# Swapping side chains on an antibody Fv against a DUF7079 protein

A tryptophan on a glycine-containing loop was the landmark of this site on a DUF7079 domain-containing protein from Burkholderiales. The starting antibody Fv covered that loop and the hydrophobic helical residues nearby. Every structure and binding verdict here came from computation, not experiment.

Target sequence: MLSEADVAARLPAWCALSELFVDTEFDDAARDRMADALRATGLPVATLDRILRDEVAPVFHANVFAGNWTGWTDDEVRRLVTAHLARQDGAVARLARPLRPLLHRVRMAGFEDDWNAVKARLAVPG

Starting Fv: VH: EVQLVQSGGGLVKPGGSLRLSCAASGITISDYFMSWVRQAPGKGLEWVSVISTKGSTNYADSVKGRFTISRDNSKNTLYLQMNSLRAEDTAVYYCARINLLLLLFFYFDYWGQGTLVTVSS VL: DIQMTQSPSSLSASVGDRVTITCRASQSIAFGLNWYQQKPGKAPKLLIYAASSLQSGVPSRFSGSGSETEFTLTISSLHPDDFATYYCQQGVRPMRPTFGQGTKVEIK

In silico complex, binder last:
Amino acid sequence: MLSEADVAARLPAWCALSELFVDTEFDDAARDRMADALRATGLPVATLDRILRDEVAPVFHANVFAGNWTGWTDDEVRRLVTAHLARQDGAVARLARPLRPLLHRVRMAGFEDDWNAVKARLAVPG
Amino acid sequence: EVQLVQSGGGLVKPGGSLRLSCAASGITISDYFMSWVRQAPGKGLEWVSVISTKGSTNYADSVKGRFTISRDNSKNTLYLQMNSLRAEDTAVYYCARINLLLLLFFYFDYWGQGTLVTVSS
Amino acid sequence: DIQMTQSPSSLSASVGDRVTITCRASQSIAFGLNWYQQKPGKAPKLLIYAASSLQSGVPSRFSGSGSETEFTLTISSLHPDDFATYYCQQGVRPMRPTFGQGTKVEIK
Repeated sequence: MLSEADVAARLPAWCALSELFVDTEFDDAARDRMADALRATGLPVATLDRILRDEVAPVFHANVFAGNWTGWTDDEVRRLVTAHLARQDGAVARLARPLRPLLHRVRMAGFEDDWNAVKARLAVPG
Repeated sequence: EVQLVQSGGGLVKPGGSLRLSCAASGITISDYFMSWVRQAPGKGLEWVSVISTKGSTNYADSVKGRFTISRDNSKNTLYLQMNSLRAEDTAVYYCARINLLLLLFFYFDYWGQGTLVTVSS
Repeated sequence: DIQMTQSPSSLSASVGDRVTITCRASQSIAFGLNWYQQKPGKAPKLLIYAASSLQSGVPSRFSGSGSETEFTLTISSLHPDDFATYYCQQGVRPMRPTFGQGTKVEIK
């Protein structure tokens, strides 16, 4: 369970990463805006990868297939991600943990190019 | 037994409008993602538009701003309103049901019979 | 957009032949590839979903394989009824579906 301070530190990353799963075209301007928002968090790219895998994609990829193709407010993102994280301490989630890398690959199918384009922007200095 | 029965095609001049209909039976259309897919004469399949169970919509770039997908749940019918038609819109138009697998994958499992739209002077 | 590229564009084969059609995705789609058959003047028909799952009512001579970016549709022994055009389609972005350009199978 993340503390209130940990949630506050991660919320900007959650909001930025959730934009990978919206119905609008993810053009260069959107990629630049996401990279700027993620850079401002100060989090390393490896940490952003883990946050996407474990905290964001499980929540927002499911929303694409539920038919929710628009973005989310900051309050909605906070609520959905924290609820997801609370469930990760349960017995079912612990038994499913070895499958997380496979599930991440499947969830990112069709979204991977967009994320890689954002990561490429993060690797370029200033 | 699922059936998608289409109507509303025909010949229209450039700049004109048509509305295509796709009446469903054997399913409740609002429970599924629904799509329009077209095929120009002698060409392959081209996705046109989709509507989700929540009413979210999307369009191919070639039709965005000119075409509108909608449904009337009381008539169990899907529509495609086509405005500002161009010669390159000439095609057979299919409606299709989208089925979802495990919230990870999707596919088109039922198709209408197709409706020819011809845009010609 | 996820580009889907089929090979070959057309082929001619005899009844009884083994026929193989390939589809390449421009990025990984995991197992999310579907195959459709379309006969002249008819609507497309789903053959295979999720790379290898055979749709109900489809003959067992049809099979699908592959993952990530490369996929194959195989007809183990071609029947006269198999004269058709075959399309692959990515099944991972439902808000923006894309199809391959098609492969026409002609019976000699």

H: and L: mark the binder's heavy and light chains, and unprefixed residues are the target's. Numbering runs sequentially along each chain, without an antibody scheme. Each candidate was built on and compared with the best design so far, called the reference.

## 1. H:F33M + L:I29L

The short version for H:F33M + L:I29L: likely better binding. In CDR-H1, H:F33 had lain against F65, A66, G67 and W69. Methionine kept just the two aromatic partners, and H:F106 now reached F65 too. L:29, in CDR-L1, only grazed A109 before and after. A flexible methionine may have let the rings settle together, but neither swap was tested alone. Both were carried forward.

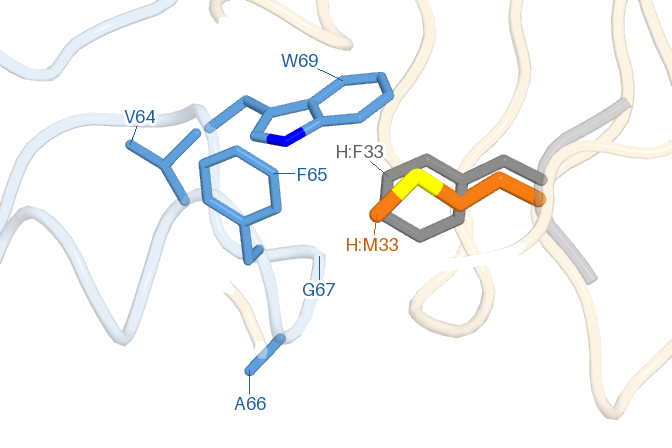
H:F33M beside F65 and W69, with the old side chain gray, the new one orange and target residues blue. Dashes in these pictures mark polar contacts in a single prediction; the text counts only contacts that most of the models share.

## 2. H:S56N

The call for H:S56N was that predicted binding stayed flat. This CDR-H2 serine had hydrogen-bonded to the G67 backbone and touched W69. Asparagine kept the bond but lost W69, while L:D1 came near the similarly charged E25. Either small polar residue apparently served, and the reference stood.

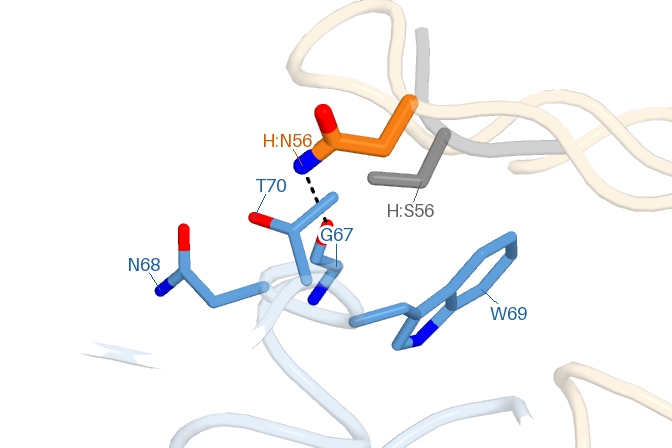
H:S56N with G67, N68, W69 and T70.

## 3. H:L103P

When H:L103P was modeled, the complex was about as stable as before. The CDR-H3 leucine had rested on F65, whereas proline sat against A62 and made a backbone hydrogen bond to the target's H61. The new contacts may have offset the lost one. The swap was not kept.

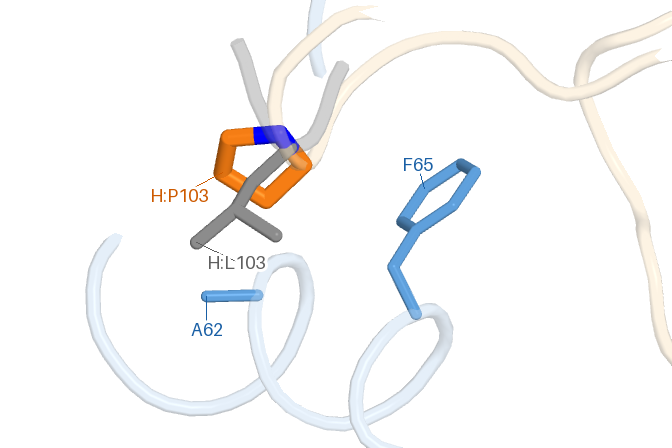
H:L103P near A62 and F65.

## 4. L:L29R

For L:L29R, expected binding went steeply downward. Leucine had only brushed A109, and the arginine variant could not be placed reliably on the target, leaving no contacts to interpret. This position commonly points inward to support CDR-L1, so a long, charged side chain may have disturbed the loop. Leucine stayed.

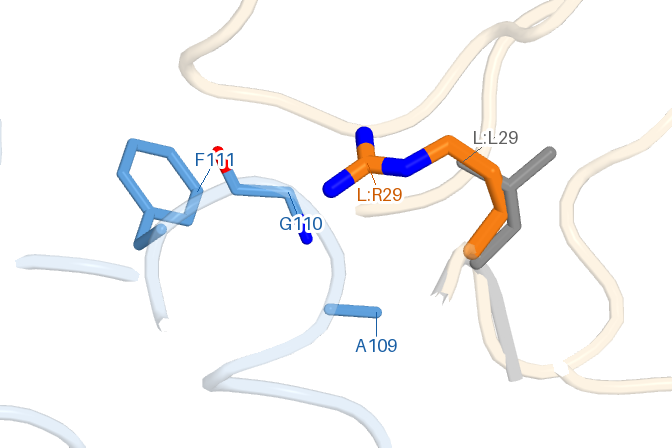
L:L29R laid onto the reference's pose, near A109, G110 and F111.

## 5. H:I51M + L:L29W

The H:I51M + L:L29W candidate was predicted to bind far more weakly than the reference. H:I51 in CDR-H2 had scarcely met W69, L:L29 had scarcely met A109, and no dependable binding geometry emerged after the swaps. Tryptophan, like arginine, may have been too large for L:29, although the methionine could also have contributed. Both were dropped.

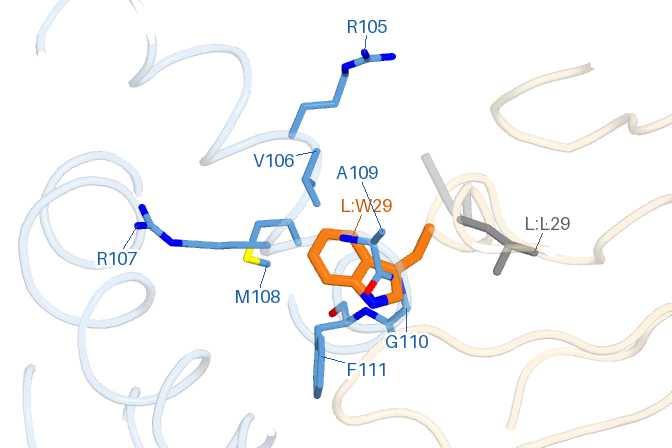
L:L29W overlaid on the reference's pose, alongside R105 through F111.

## 6. H:V50L + H:L103K

In short, H:V50L + H:L103K meant much worse predicted binding. H:V50 in CDR-H2 had supported W69, and H:L103 had leaned on F65. The variant's placement was too uncertain to read contacts from. Crowding the tryptophan and putting a charge beside the phenylalanine were both plausible causes, and neither swap was kept.

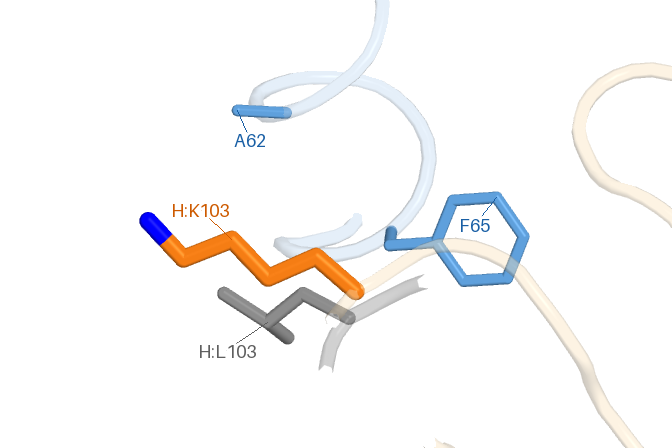
H:L103K superimposed on the reference's pose, with A62 and F65.

## 7. H:F105L + L:P97I

Here the call for H:F105L + L:P97I was that computed binding went up. Leucine in CDR-H3 preserved the phenylalanine's contact with V106, while L:97 in CDR-L3 had no consistent target contact in either form. L:F31 picked up R105, and H:L103 left F65. The loops may have adjusted favorably, but the credit could not be divided. Both swaps entered the reference.

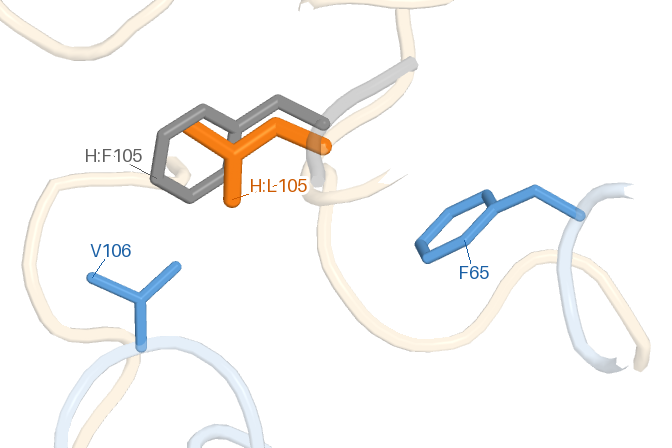
H:F105L with F65 and V106.

## 8. H:L104R + L:F31I

Modeling H:L104R + L:F31I gave a greatly destabilized complex. H:L104 in CDR-H3 had packed against V106. Arginine added contacts with the target's H61 and R107, plus hydrogen bonds to the backbones of V106, R107 and A109. In CDR-L1, however, L:F31 had covered L102, R105 and V106, and isoleucine held none of them steadily. Heavy-chain contacts with W69, T24 and A62 also went.

The added bonds probably could not repay the lost aromatic packing, the cost of burying a charge, or both. The reference was unchanged.

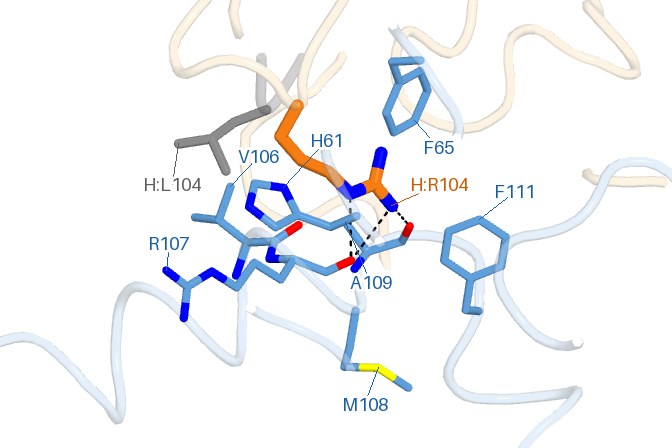
H:L104R among target residues H61, V106, R107 and A109.

## 9. H:L103W + L:P94L

With H:L103W + L:P94L, predicted binding showed no real movement. Tryptophan reached F65, where H:L103 had been touching A62. In CDR-L3, leucine kept the proline's F65 contact and traded V64 for W69. L:A30 gained R105, but L:M95 lost F111 and H:S56 lost its bond to the W69 backbone. Gains and losses may have canceled, and the pair was set aside.

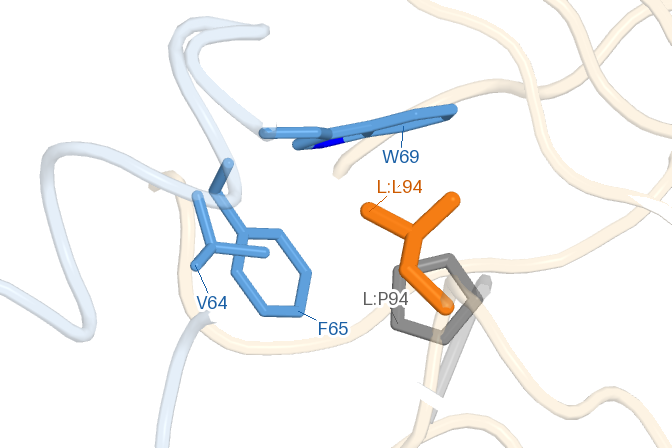
L:P94L beside V64, F65 and W69.

## 10. H:L103R + H:L105Y

Modeled binding for H:L103R + H:L105Y was weaker than the reference's. The two CDR-H3 leucines had sat against A62 and V106 respectively, but their replacements only skimmed the target, and L:F31 slipped off R105. Larger, more polar side chains seemed a poor match for this nonpolar surface, though either could have been responsible. Both leucines stayed.

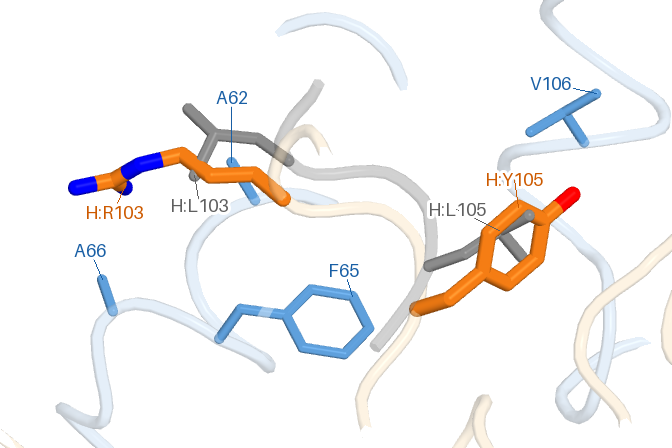
H:L103R + H:L105Y with A62, F65, A66 and V106.

## 11. H:L100K

The short version for H:L100K: likely far worse binding. Like the CDR-H3 leucine it replaced, lysine contacted F65, and it even added a hydrogen bond to that residue's backbone. Yet H:M33 lost F65, H:S56 lost its W69 backbone bond and H:N58 lost T24, despite gains by H:L103 and L:M95. Pulling a charged amine out of water beside an aromatic patch probably cost more than the bond returned. The swap was discarded.

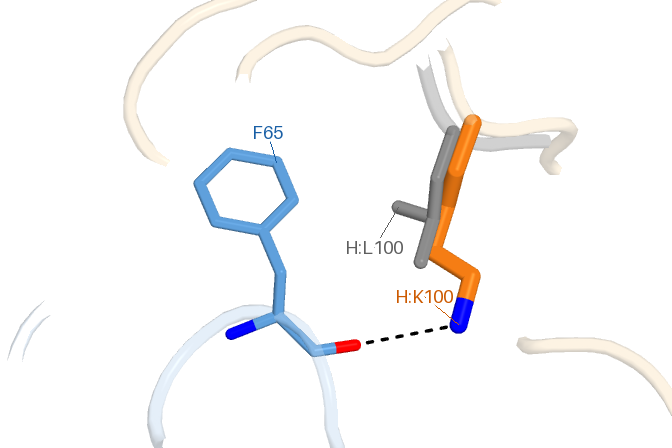
H:L100K next to F65.

## 12. H:T53S + H:F106L

The call on H:T53S + H:F106L was that expected binding went down. H:T53 in CDR-H2 had hydrogen-bonded to the A66 backbone, and H:F106 in CDR-H3 had pressed on F65. Each smaller replacement made only glancing contact with its partner. H:M33 also lost F65, although H:L103 regained it. Trimming one or both side chains probably loosened the fit, so the reference stood.

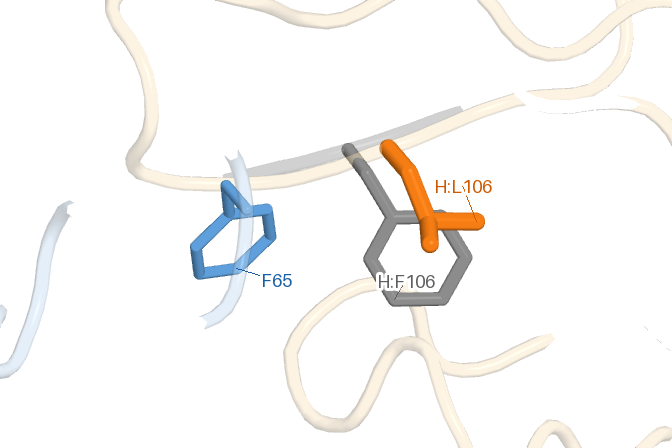
H:F106L and the target's F65.

## 13. L:P94I

When L:P94I was modeled, the complex was stabilized. Proline had touched V64 and F65, whereas isoleucine bridged F65 and W69. H:L103 gained F65, L:A30 gained R105 and L:R93 gained G110, although H:S56 lost its bonds to the target backbone and H:N58 left T24.

A larger aliphatic group spanning both rings probably helped. Leucine had reached the same pair in candidate 9 without a net gain, so either its different branching or the accompanying H:L103W may have mattered. L:P94I joined the reference.

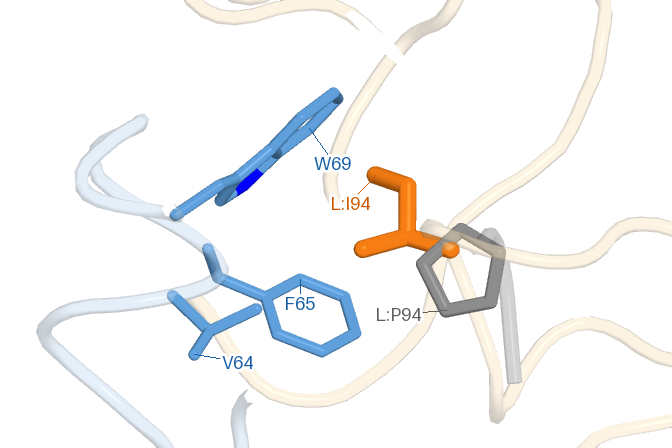
L:P94I with V64, F65 and W69.

## 14. H:S52N + H:L104I

For H:S52N + H:L104I, the predicted direction of binding was sharply downward. In CDR-H2, asparagine retained the serine's G67 backbone bond and W69 contact but no longer nestled against G67. Isoleucine at H:104 kept V106 while exchanging the target's L103 for its H61. Some contacts formed elsewhere, but H:M33 lost W69, H:T53 lost its A66 bond and H:L103 lost F65. These modest swaps suggested a tight shape requirement at one or both positions. Neither was kept.

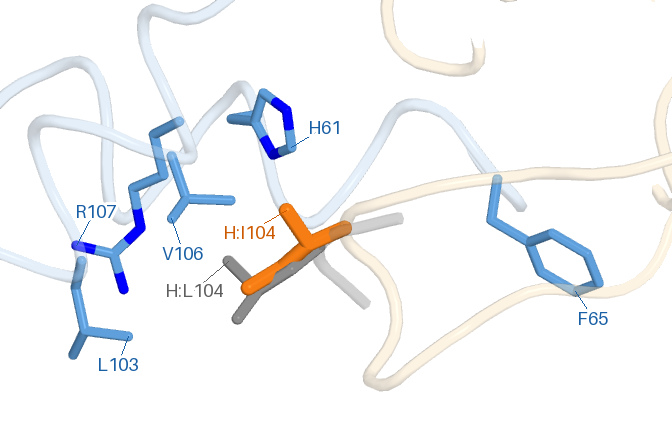
H:L104I among target residues H61, F65, L103 and V106.

## 15. H:K54I

The H:K54I candidate's computed binding was much weaker than the reference's. The CDR-H2 lysine had lain along G67 and N68, and isoleucine touched only G67. H:S52 and H:T53 lost their bonds to the G67 and A66 backbones, although H:S56 regained one to G67. A branched hydrophobic residue may have shifted this polar loop out of register. Lysine stayed.

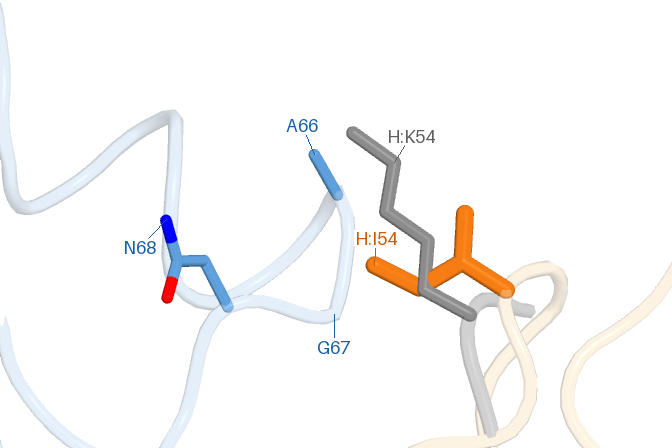
H:K54I beside A66, G67 and N68.

## The best design and what the target wanted

Candidate 13 was the best overall, with far better predicted binding than the start. It carried H:F33M + H:F105L + L:I29L + L:P94I + L:P97I.

Final Fv: VH: EVQLVQSGGGLVKPGGSLRLSCAASGITISDYMMSWVRQAPGKGLEWVSVISTKGSTNYADSVKGRFTISRDNSKNTLYLQMNSLRAEDTAVYYCARINLLLLLLFYFDYWGQGTLVTVSS VL: DIQMTQSPSSLSASVGDRVTITCRASQSLAFGLNWYQQKPGKAPKLLIYAASSLQSGVPSRFSGSGSETEFTLTISSLHPDDFATYYCQQGVRIMRITFGQGTKVEIK

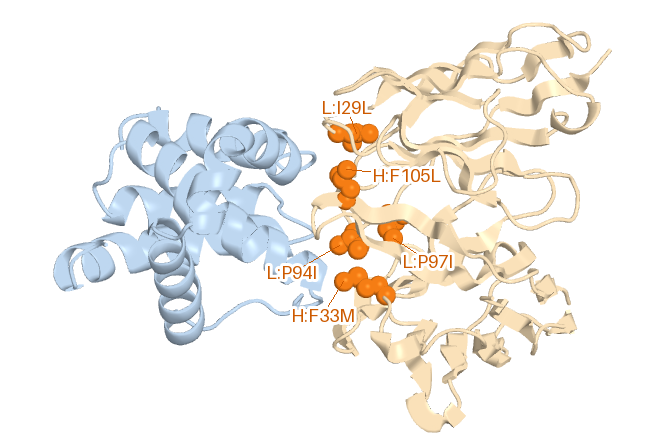
The whole final complex, with the target pale blue, the binder pale orange and side chains that differ from the start as orange spheres.

The predictions favored a hydrophobic enclosure for F65 and W69. H:M33 and L:I94 spanned both rings, H:L100, H:L103 and H:F106 met F65, and H:V50 and L:M95 met W69. A second patch, from L102 to V106, took leucines at H:104 and H:105 along with L:A30 and the aromatic L:F31.

Along A66 to N68, the favored residues were polar: small hydrogen-bonding H:S52 and H:T53, with H:K54 alongside. At the rim, L:S28 and L:R93 bonded to the G110 backbone, while salt bridges joined H:K64 to E25 and L:E68 to R105, though no swap tested these.

The models tolerated asparagine at H:56 and proline at H:103. They disfavored lysine at H:100, arginine at L:29 and isoleucine at H:54. Every candidate that added a positive charge to the hydrophobic stretch of CDR-H3 also fared worse, though most carried a second swap. Overall, the predictions favored preserving snug nonpolar packing over adding hydrogen bonds through charged side chains.